The target was the DNA base-flipping protein YbaZ from Ventosimonas gracilis, or possibly one domain of it, and the binder was a 117-residue nanobody.

Target sequence: MLRDKPLSESQLNERHLRLYAALAQIPPGCVMSYGELAQQAGLGRAARWVGRVLAQLPDDSRLPWHRILRADGRLGLPADSPSARKQCERLRSEGVLVENGRVKGFKQDAP

Starting nanobody sequence: QVQLVESGGGLVQAGGSLRLSCAASGIILRNGYTAWYRQDPGKQRALVARIRRDGSTVYDDSVKGRFTISRDNAKNTVHLQMNSLKPEDTAVYYCNAFDREHVDFYWGQGTQVTVSS

Here is the predicted structure of the unmutated complex.
Amino acid sequence: MLRDKPLSESQLNERHLRLYAALAQIPPGCVMSYGELAQQAGLGRAARWVGRVLAQLPDDSRLPWHRILRADGRLGLPADSPSARKQCERLRSEGVLVENGRVKGFKQDAP
Amino acid sequence: QVQLVESGGGLVQAGGSLRLSCAASGIILRNGYTAWYRQDPGKQRALVARIRRDGSTVYDDSVKGRFTISRDNAKNTVHLQMNSLKPEDTAVYYCNAFDREHVDFYWGQGTQVTVSS
Repeated sequence: MLRDKPLSESQLNERHLRLYAALAQIPPGCVMSYGELAQQAGLGRAARWVGRVLAQLPDDSRLPWHRILRADGRLGLPADSPSARKQCERLRSEGVLVENGRVKGFKQDAP
Repeated sequence: QVQLVESGGGLVQAGGSLRLSCAASGIILRNGYTAWYRQDPGKQRALVARIRRDGSTVYDDSVKGRFTISRDNAKNTVHLQMNSLKPEDTAVYYCNAFDREHVDFYWGQGTQVTVSS
């Protein structure tokens, strides 16, 4: 059956490592979109790819995956999933206001 | 618990050399990806050099031919040999390790490198 995700060798090329490094540098209480993370990592327009990569992270990863949102400020995980609840909890513990699956005050428009 | 401890930083004249060392505990460096990053004031930490599990290396273009990353698997250490140093190499340098099993990204406390002209 499937190898345990998230990390095959093909998932550890320089693009992945640059993404992880940019993700690791987002401070507590700060959030950004998948597209902004891609640009921060020097990967250009790669929001969908970033979303796929982050979906493969273990929920207990120390990388701050919880700080990444859709461009409209919504959490990108299925509503009522354990991961969405964990994302909400972590964001709230950092002082981020989350209501109805959306981070309140998130820029209101994409940069 | 993972710890990375950098040493070897300091003040050096332009053209000189330094050797940075990073001792790791709680993680086996040869099983993952180990790197040196640098941080300039007000900026994100930027990759300087990486050594991968298979021993292959990647360097930022600004340091190619001058810096060499190496790993000592027996001592569980990674090193950055910094030759032909320039004032623009002045920064805080961080040891960095990636644990692929848990997708964890660990940093040391940093060591200051200052290159005087």

The site on the target comprised a largely helical surface, with acidic Glu9 and Glu14 beside nonpolar Leu12, Leu17, Tyr20 and Ala21, and a loop running from Leu57 to Leu63. Residues are numbered sequentially along each chain, without an antibody numbering scheme. All structures and effects of sequence changes were computed, and none was measured. Each step was compared with the parent sequence, the best design up to that point.

## Step 1: Tyr106Gln

The binder was modified through Tyr106Gln, and its predicted affinity held steady. This CDR3 tyrosine had only grazed target Arg62, and glutamine made no persistent contact, while binder His102 gained packing and a backbone hydrogen bond with Arg62. The parent was retained.

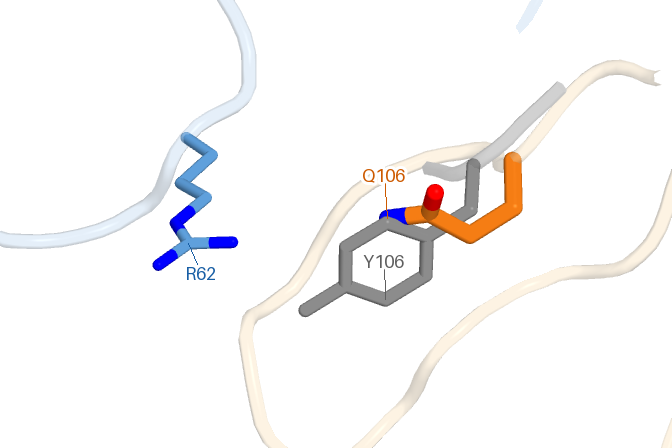
Tyr106Gln beside target Arg62, with the old side chain in gray, the new one in orange and target residues in blue. Dashes in these pictures mark polar contacts in a single prediction; the text goes by what most predictions agree on, which may be fewer bonds.

## Step 2: Tyr33Phe/Arg100Trp

Predicted affinity after Tyr33Phe/Arg100Trp stood level with the parent's. In CDR1, Phe33 still packed against target Leu12 and Leu17 but lacked the hydroxyl that had bonded to Glu9. In CDR3, Trp100 merely rested against Glu9, giving up arginine's salt bridge to it and contacts with target Leu7 and Leu12. These polar links appeared dispensable, but the pair was not kept.

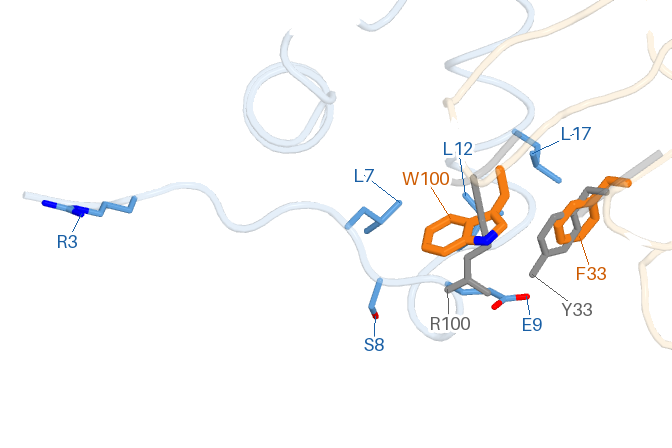
Tyr33Phe/Arg100Trp near target Leu7, Glu9, Leu12 and Leu17.

## Step 3: Phe98Tyr

Modelled binding of the Phe98Tyr variant showed parity with the parent. The CDR3 ring remained against target Leu12, Leu17 and Tyr20, losing only Leu7. The added hydroxyl found no bonding partner in the target and seemed simply to be tolerated. Phenylalanine stayed.

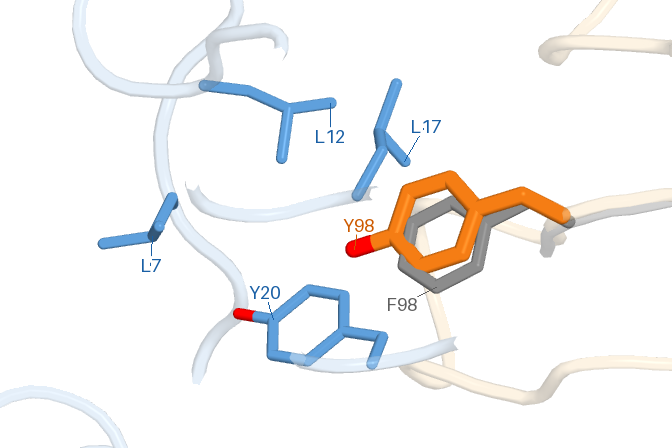
Phe98Tyr with target Leu7, Leu12, Leu17 and Tyr20.

## Step 4: Arg50Glu/Tyr106Ser

The prediction placed Arg50Glu/Tyr106Ser far below the parent. Arg50, in CDR2, had formed a salt bridge with target Glu14 and packed against Leu17, whereas Tyr106 was peripheral. The variant could not be positioned reliably and was discarded. Repulsion between Glu50 and target Glu14 was a plausible cause, although the replacements were not separated.

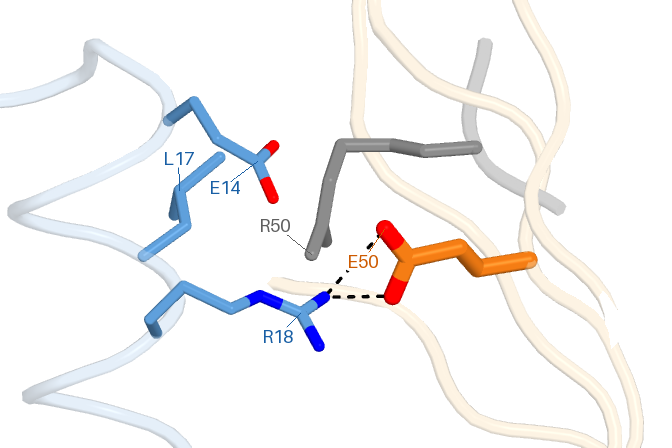
Arg50Glu near target Glu14, Leu17 and Arg18.

## Step 5: Arg50Asp

With Arg50Asp, the binder was predicted to hold the target more loosely. The short, acidic side chain kept neither of arginine's contacts, and binder Tyr33 lost its hold on target Glu9 and Leu12. This single replacement, which was rejected, suggested that target Glu14 needed a positive partner here.

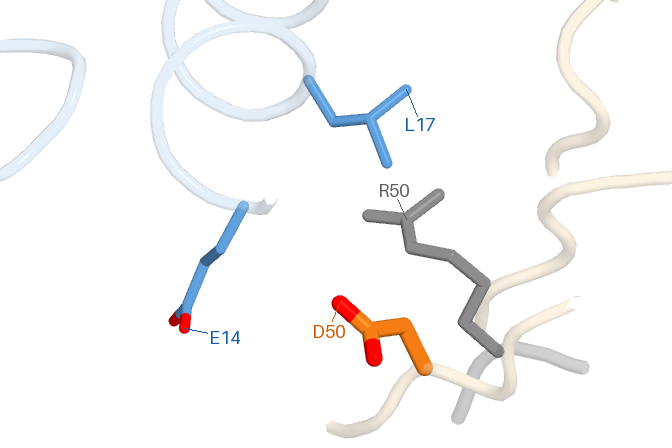
Arg50Asp with target Glu14 and Leu17.

## Step 6: Phe105Met

Phe105Met was introduced, and predicted affinity rose. In CDR3, phenylalanine had contacted target Tyr20, Ala21, Ala24 and Leu63; methionine reached only the first two. Binder Arg100 also lost its salt bridge to target Glu9. A flexible nonpolar chain may have fitted better than a rigid ring, but the contacts did not explain the gain. This variant became the parent sequence.

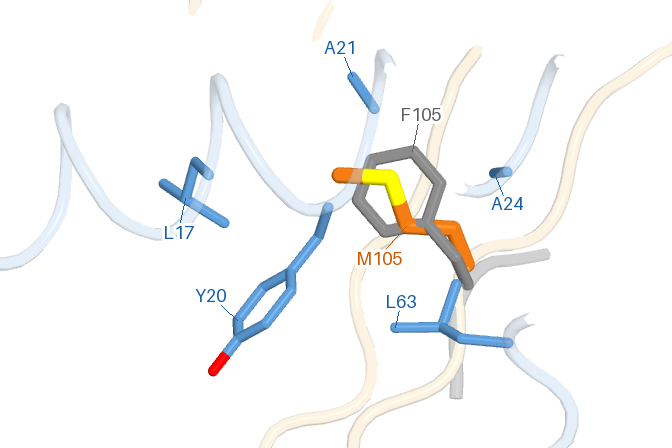
Phe105Met among target Tyr20, Ala21, Ala24 and Leu63.

## Step 7: Tyr33Val/Phe98Trp

After Tyr33Val/Phe98Trp, computed affinity stood far below the parent's. Val33 kept contact with target Leu17 but lost the hydrogen bond that tyrosine now made to Asn13. Trp98 added target Leu63 to its contacts with Leu17 and Tyr20, while binder Gln44 lost a bond to the backbone of target Ala22. Shrinking one side chain and enlarging the other may have disturbed their shared packing on Leu17. Neither was kept.

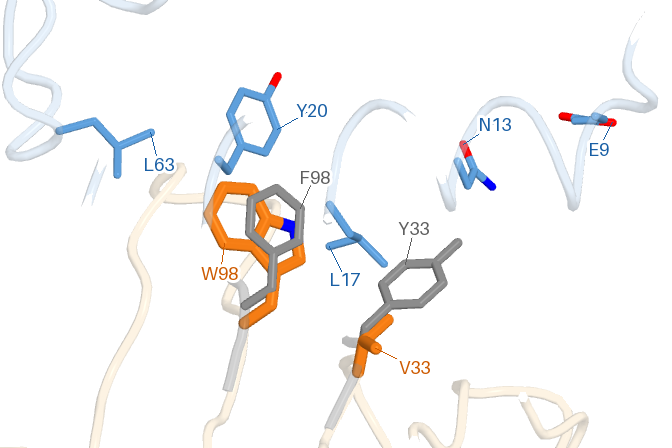
Tyr33Val/Phe98Trp near target Asn13, Leu17, Tyr20 and Leu63.

## Step 8: Tyr33Phe/Tyr106Phe

For Tyr33Phe/Tyr106Phe, predicted binding matched that of the parent. Phe33 exchanged the hydrogen bond to target Asn13 for packing on Leu12, while retaining Leu17, and Phe106 lay more fully against target Arg62. Neither hydroxyl seemed essential, and the parent was unchanged.

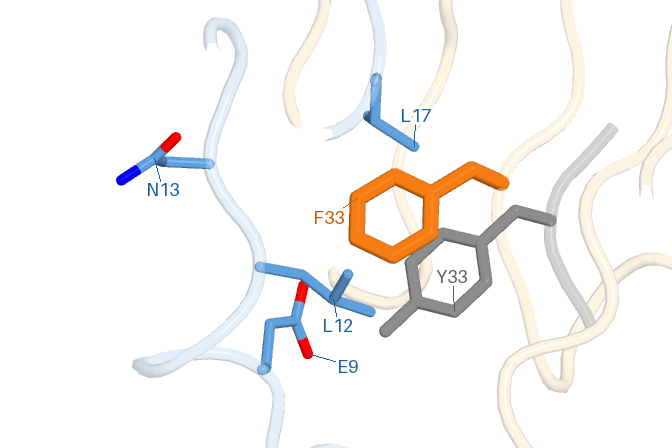
Tyr33Phe with target Glu9, Leu12, Asn13 and Leu17.

## Step 9: Met105Leu

Met105Leu ranked level with the parent in predicted binding. Leucine packed against target Tyr20 and Ala21 as methionine had, suggesting that a medium-sized nonpolar chain sufficed, with or without sulfur. Methionine was retained.

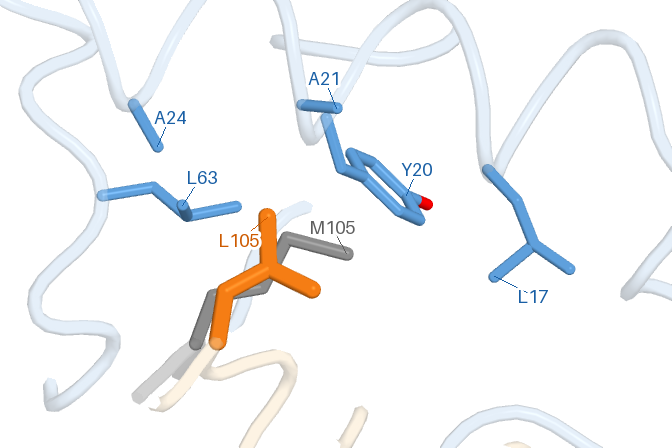
Met105Leu beside target Tyr20 and Ala21.

## Step 10: Arg50Asn/Asp104Thr

Once Arg50Asn/Asp104Thr was introduced, the binder was expected to bind more loosely. Neutral Asn50 only brushed target Glu14, without the salt bridge or Leu17 packing. In CDR3, Thr104 still lay against target Arg62 but lost aspartate's hydrogen bond to its backbone. Either loss could have contributed, and a restored bridge from binder Arg100 to target Glu9 did not compensate. The pair was dropped.

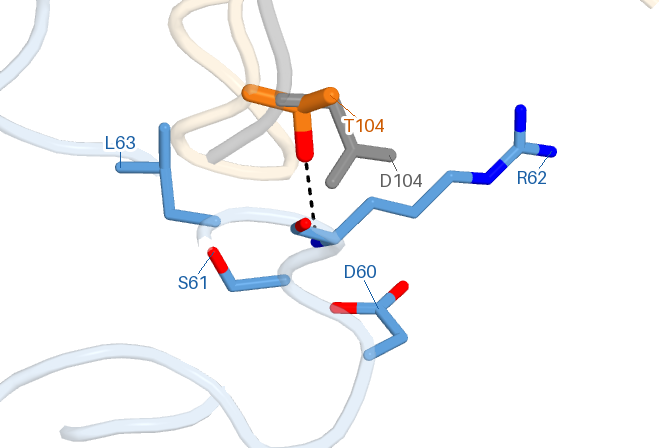
Asp104Thr near target Asp60, Ser61, Arg62 and Leu63.

## Step 11: Asp104Lys

The Asp104Lys replacement sharply lowered predicted affinity. No reliable binding geometry emerged, so new contacts could not be assigned. Lysine could not accept aspartate's hydrogen bond from the backbone of target Arg62, and its positive charge probably clashed with that arginine's own. Aspartate stayed.

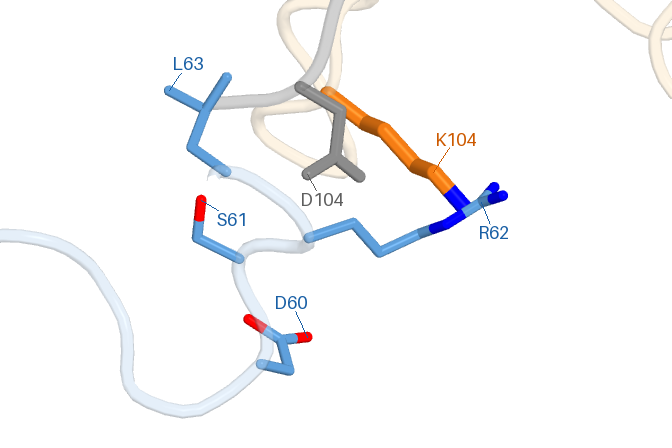
Asp104Lys laid onto the parent's pose, near target Ser61, Arg62 and Leu63.

## Step 12: Tyr33Gln

Computed affinity after Tyr33Gln was on a level with the parent's. Glutamine retained packing on target Leu17 without the bond to Asn13, and binder Tyr106 gained a hydrogen bond to target Arg62. An aromatic ring therefore appeared unnecessary at position 33, though the replacement was not carried forward.

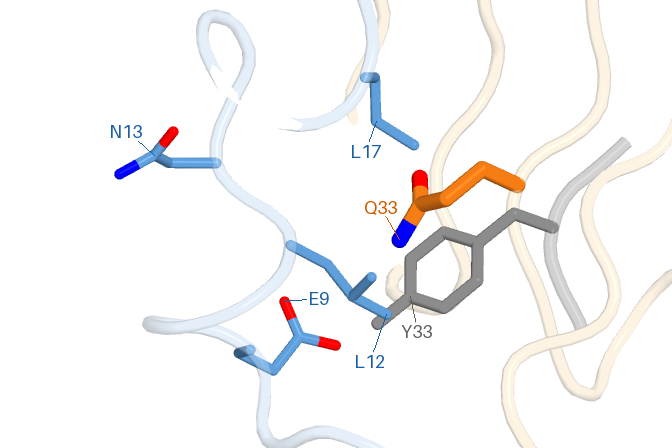
Tyr33Gln with target Leu12, Asn13 and Leu17.

## Step 13: Met105Tyr/Tyr106Asp

Modelled binding of Met105Tyr/Tyr106Asp showed a loss relative to the parent. Tyr105 kept contact with target Tyr20 and Ala21 and added a hydrogen bond to the Leu17 backbone. Asp106, like tyrosine, scarcely reached target Arg62, although binder Asp104 gained a salt bridge there. The new bonds did not account for the decline, which was consistent with a ring fitting less well at position 105 but did not establish it. Both replacements were rejected.

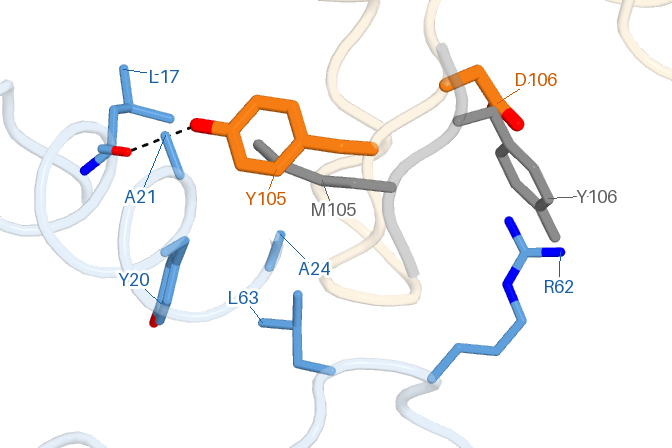
Met105Tyr/Tyr106Asp near target Leu17, Tyr20, Ala21 and Arg62.

## Step 14: Arg100Phe/His102Arg

The prediction placed Arg100Phe/His102Arg above the parent. Arg100 had no lasting target contact in that parent, whereas Phe100 packed against target Glu9 and Leu12. Arg102, also in CDR3, skimmed target Pro58 and Ser61 much as histidine had. The new packing offered one explanation, but neither replacement was tested alone, and the earlier pair containing Trp100 had brought no gain. This variant became the parent sequence.

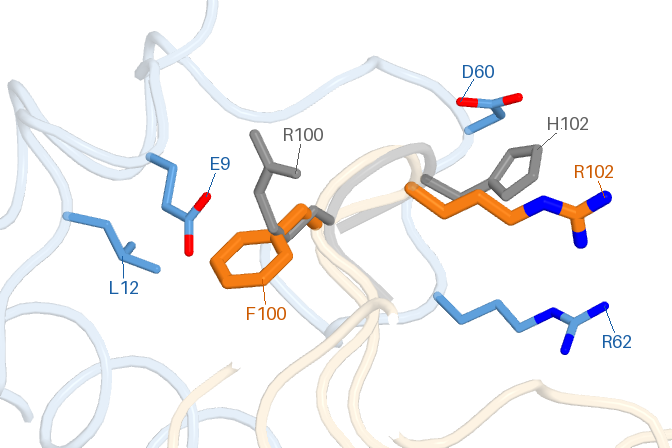
Arg100Phe/His102Arg with target Glu9, Leu12, Asp60 and Arg62.

## Step 15: Arg50Ile

With Arg50Ile, the binder was predicted to bind far more loosely. Isoleucine preserved packing on target Glu14 and Leu17, but the salt bridges to Glu14 from both position 50 and binder Arg52 disappeared, as did the bond from binder Tyr33 to target Glu9. New framework contacts with target Leu17 and Arg18 did not make up for this. Packing apparently could not substitute for charge, and arginine stayed.

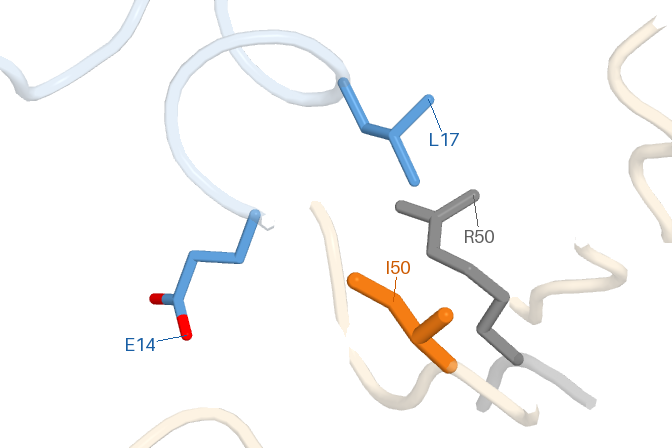
Arg50Ile beside target Glu14 and Leu17.

## Step 16: Arg30Ser/Asp99Ile

The binder was altered through Arg30Ser/Asp99Ile, and its predicted affinity held steady. Neither position, in CDR1 and CDR3 respectively, made sustained contact with the target before or after. Elsewhere, binder Phe100 gained packing on target Leu7, Tyr33 lost target Leu17, and Glu101 approached the like-charged target Glu9. The pair was not adopted.

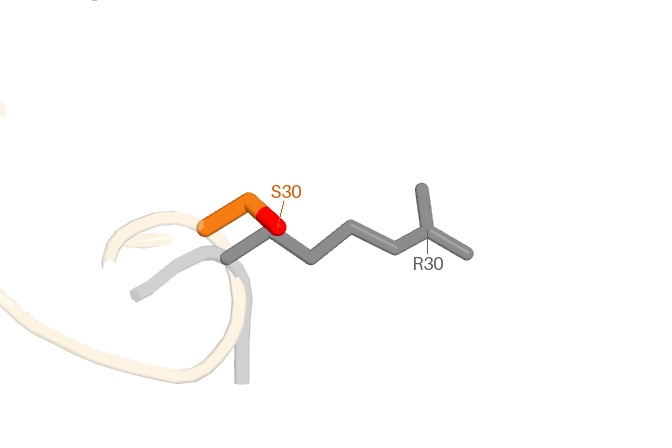
Arg30Ser, with no target residue close enough to be drawn.

## Step 17: Arg30Ser

Predicted affinity after Arg30Ser alone stood level with the parent's. Neither side chain engaged the target, so the lost charge seemed to matter little, and the parent was retained.

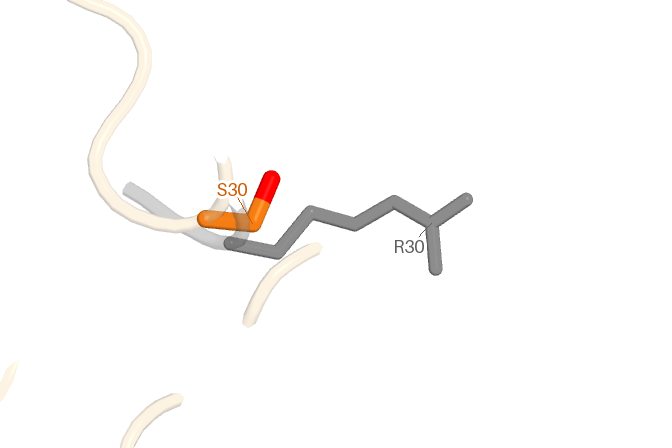
Arg30Ser as a single replacement, with no target residue near enough to be shown.

## Final design and interface preferences

The best design came from step 14 and carried Arg100Phe/His102Arg/Phe105Met. Its interface was modelled with confidence, and its predicted binding was far better than that of the starting nanobody.

Final sequence: QVQLVESGGGLVQAGGSLRLSCAASGIILRNGYTAWYRQDPGKQRALVARIRRDGSTVYDDSVKGRFTISRDNAKNTVHLQMNSLKPEDTAVYYCNAFDFERVDMYWGQGTQVTVSS

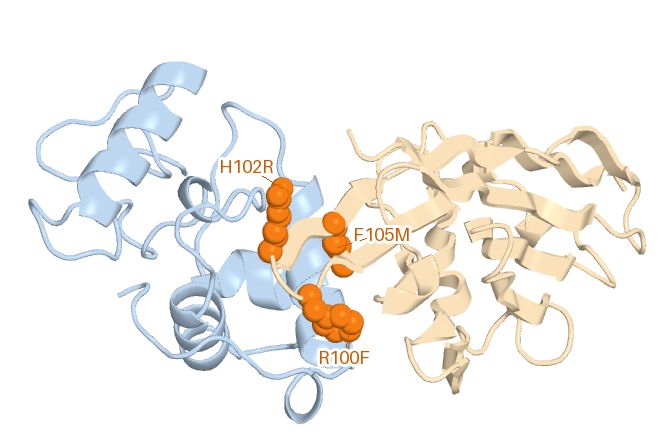
The final complex, with the target in pale blue, the binder in pale orange and side chains that differ from the start as orange spheres.

The predictions favored charge complementarity at two binder positions: Arg50 facing target Glu14, and Asp104 beside target Arg62. Between them, they favored nonpolar packing, with methionine or leucine at 105 against target Tyr20 and Ala21, and phenylalanine or tyrosine at 98 against target Leu12, Leu17 and Tyr20. Phe100, over target Glu9 and Leu12, was favored in combination with Arg102.

Binder Arg52 and Arg53 bridged to target Glu14 and Glu9, Val103 packed between target Tyr20 and the loop, and framework Tyr37, Gln44 and Arg45 contacted the helix bearing target Ala21 and Gln25, although none of these was varied. Position 33 accepted phenylalanine or glutamine, position 106 accepted the same two residues, and position 30 accepted serine.

The predictions argued against acidic or uncharged residues at 50, lysine at 104, the pairing of Val33 with Trp98 and, less firmly, an aromatic ring at 105.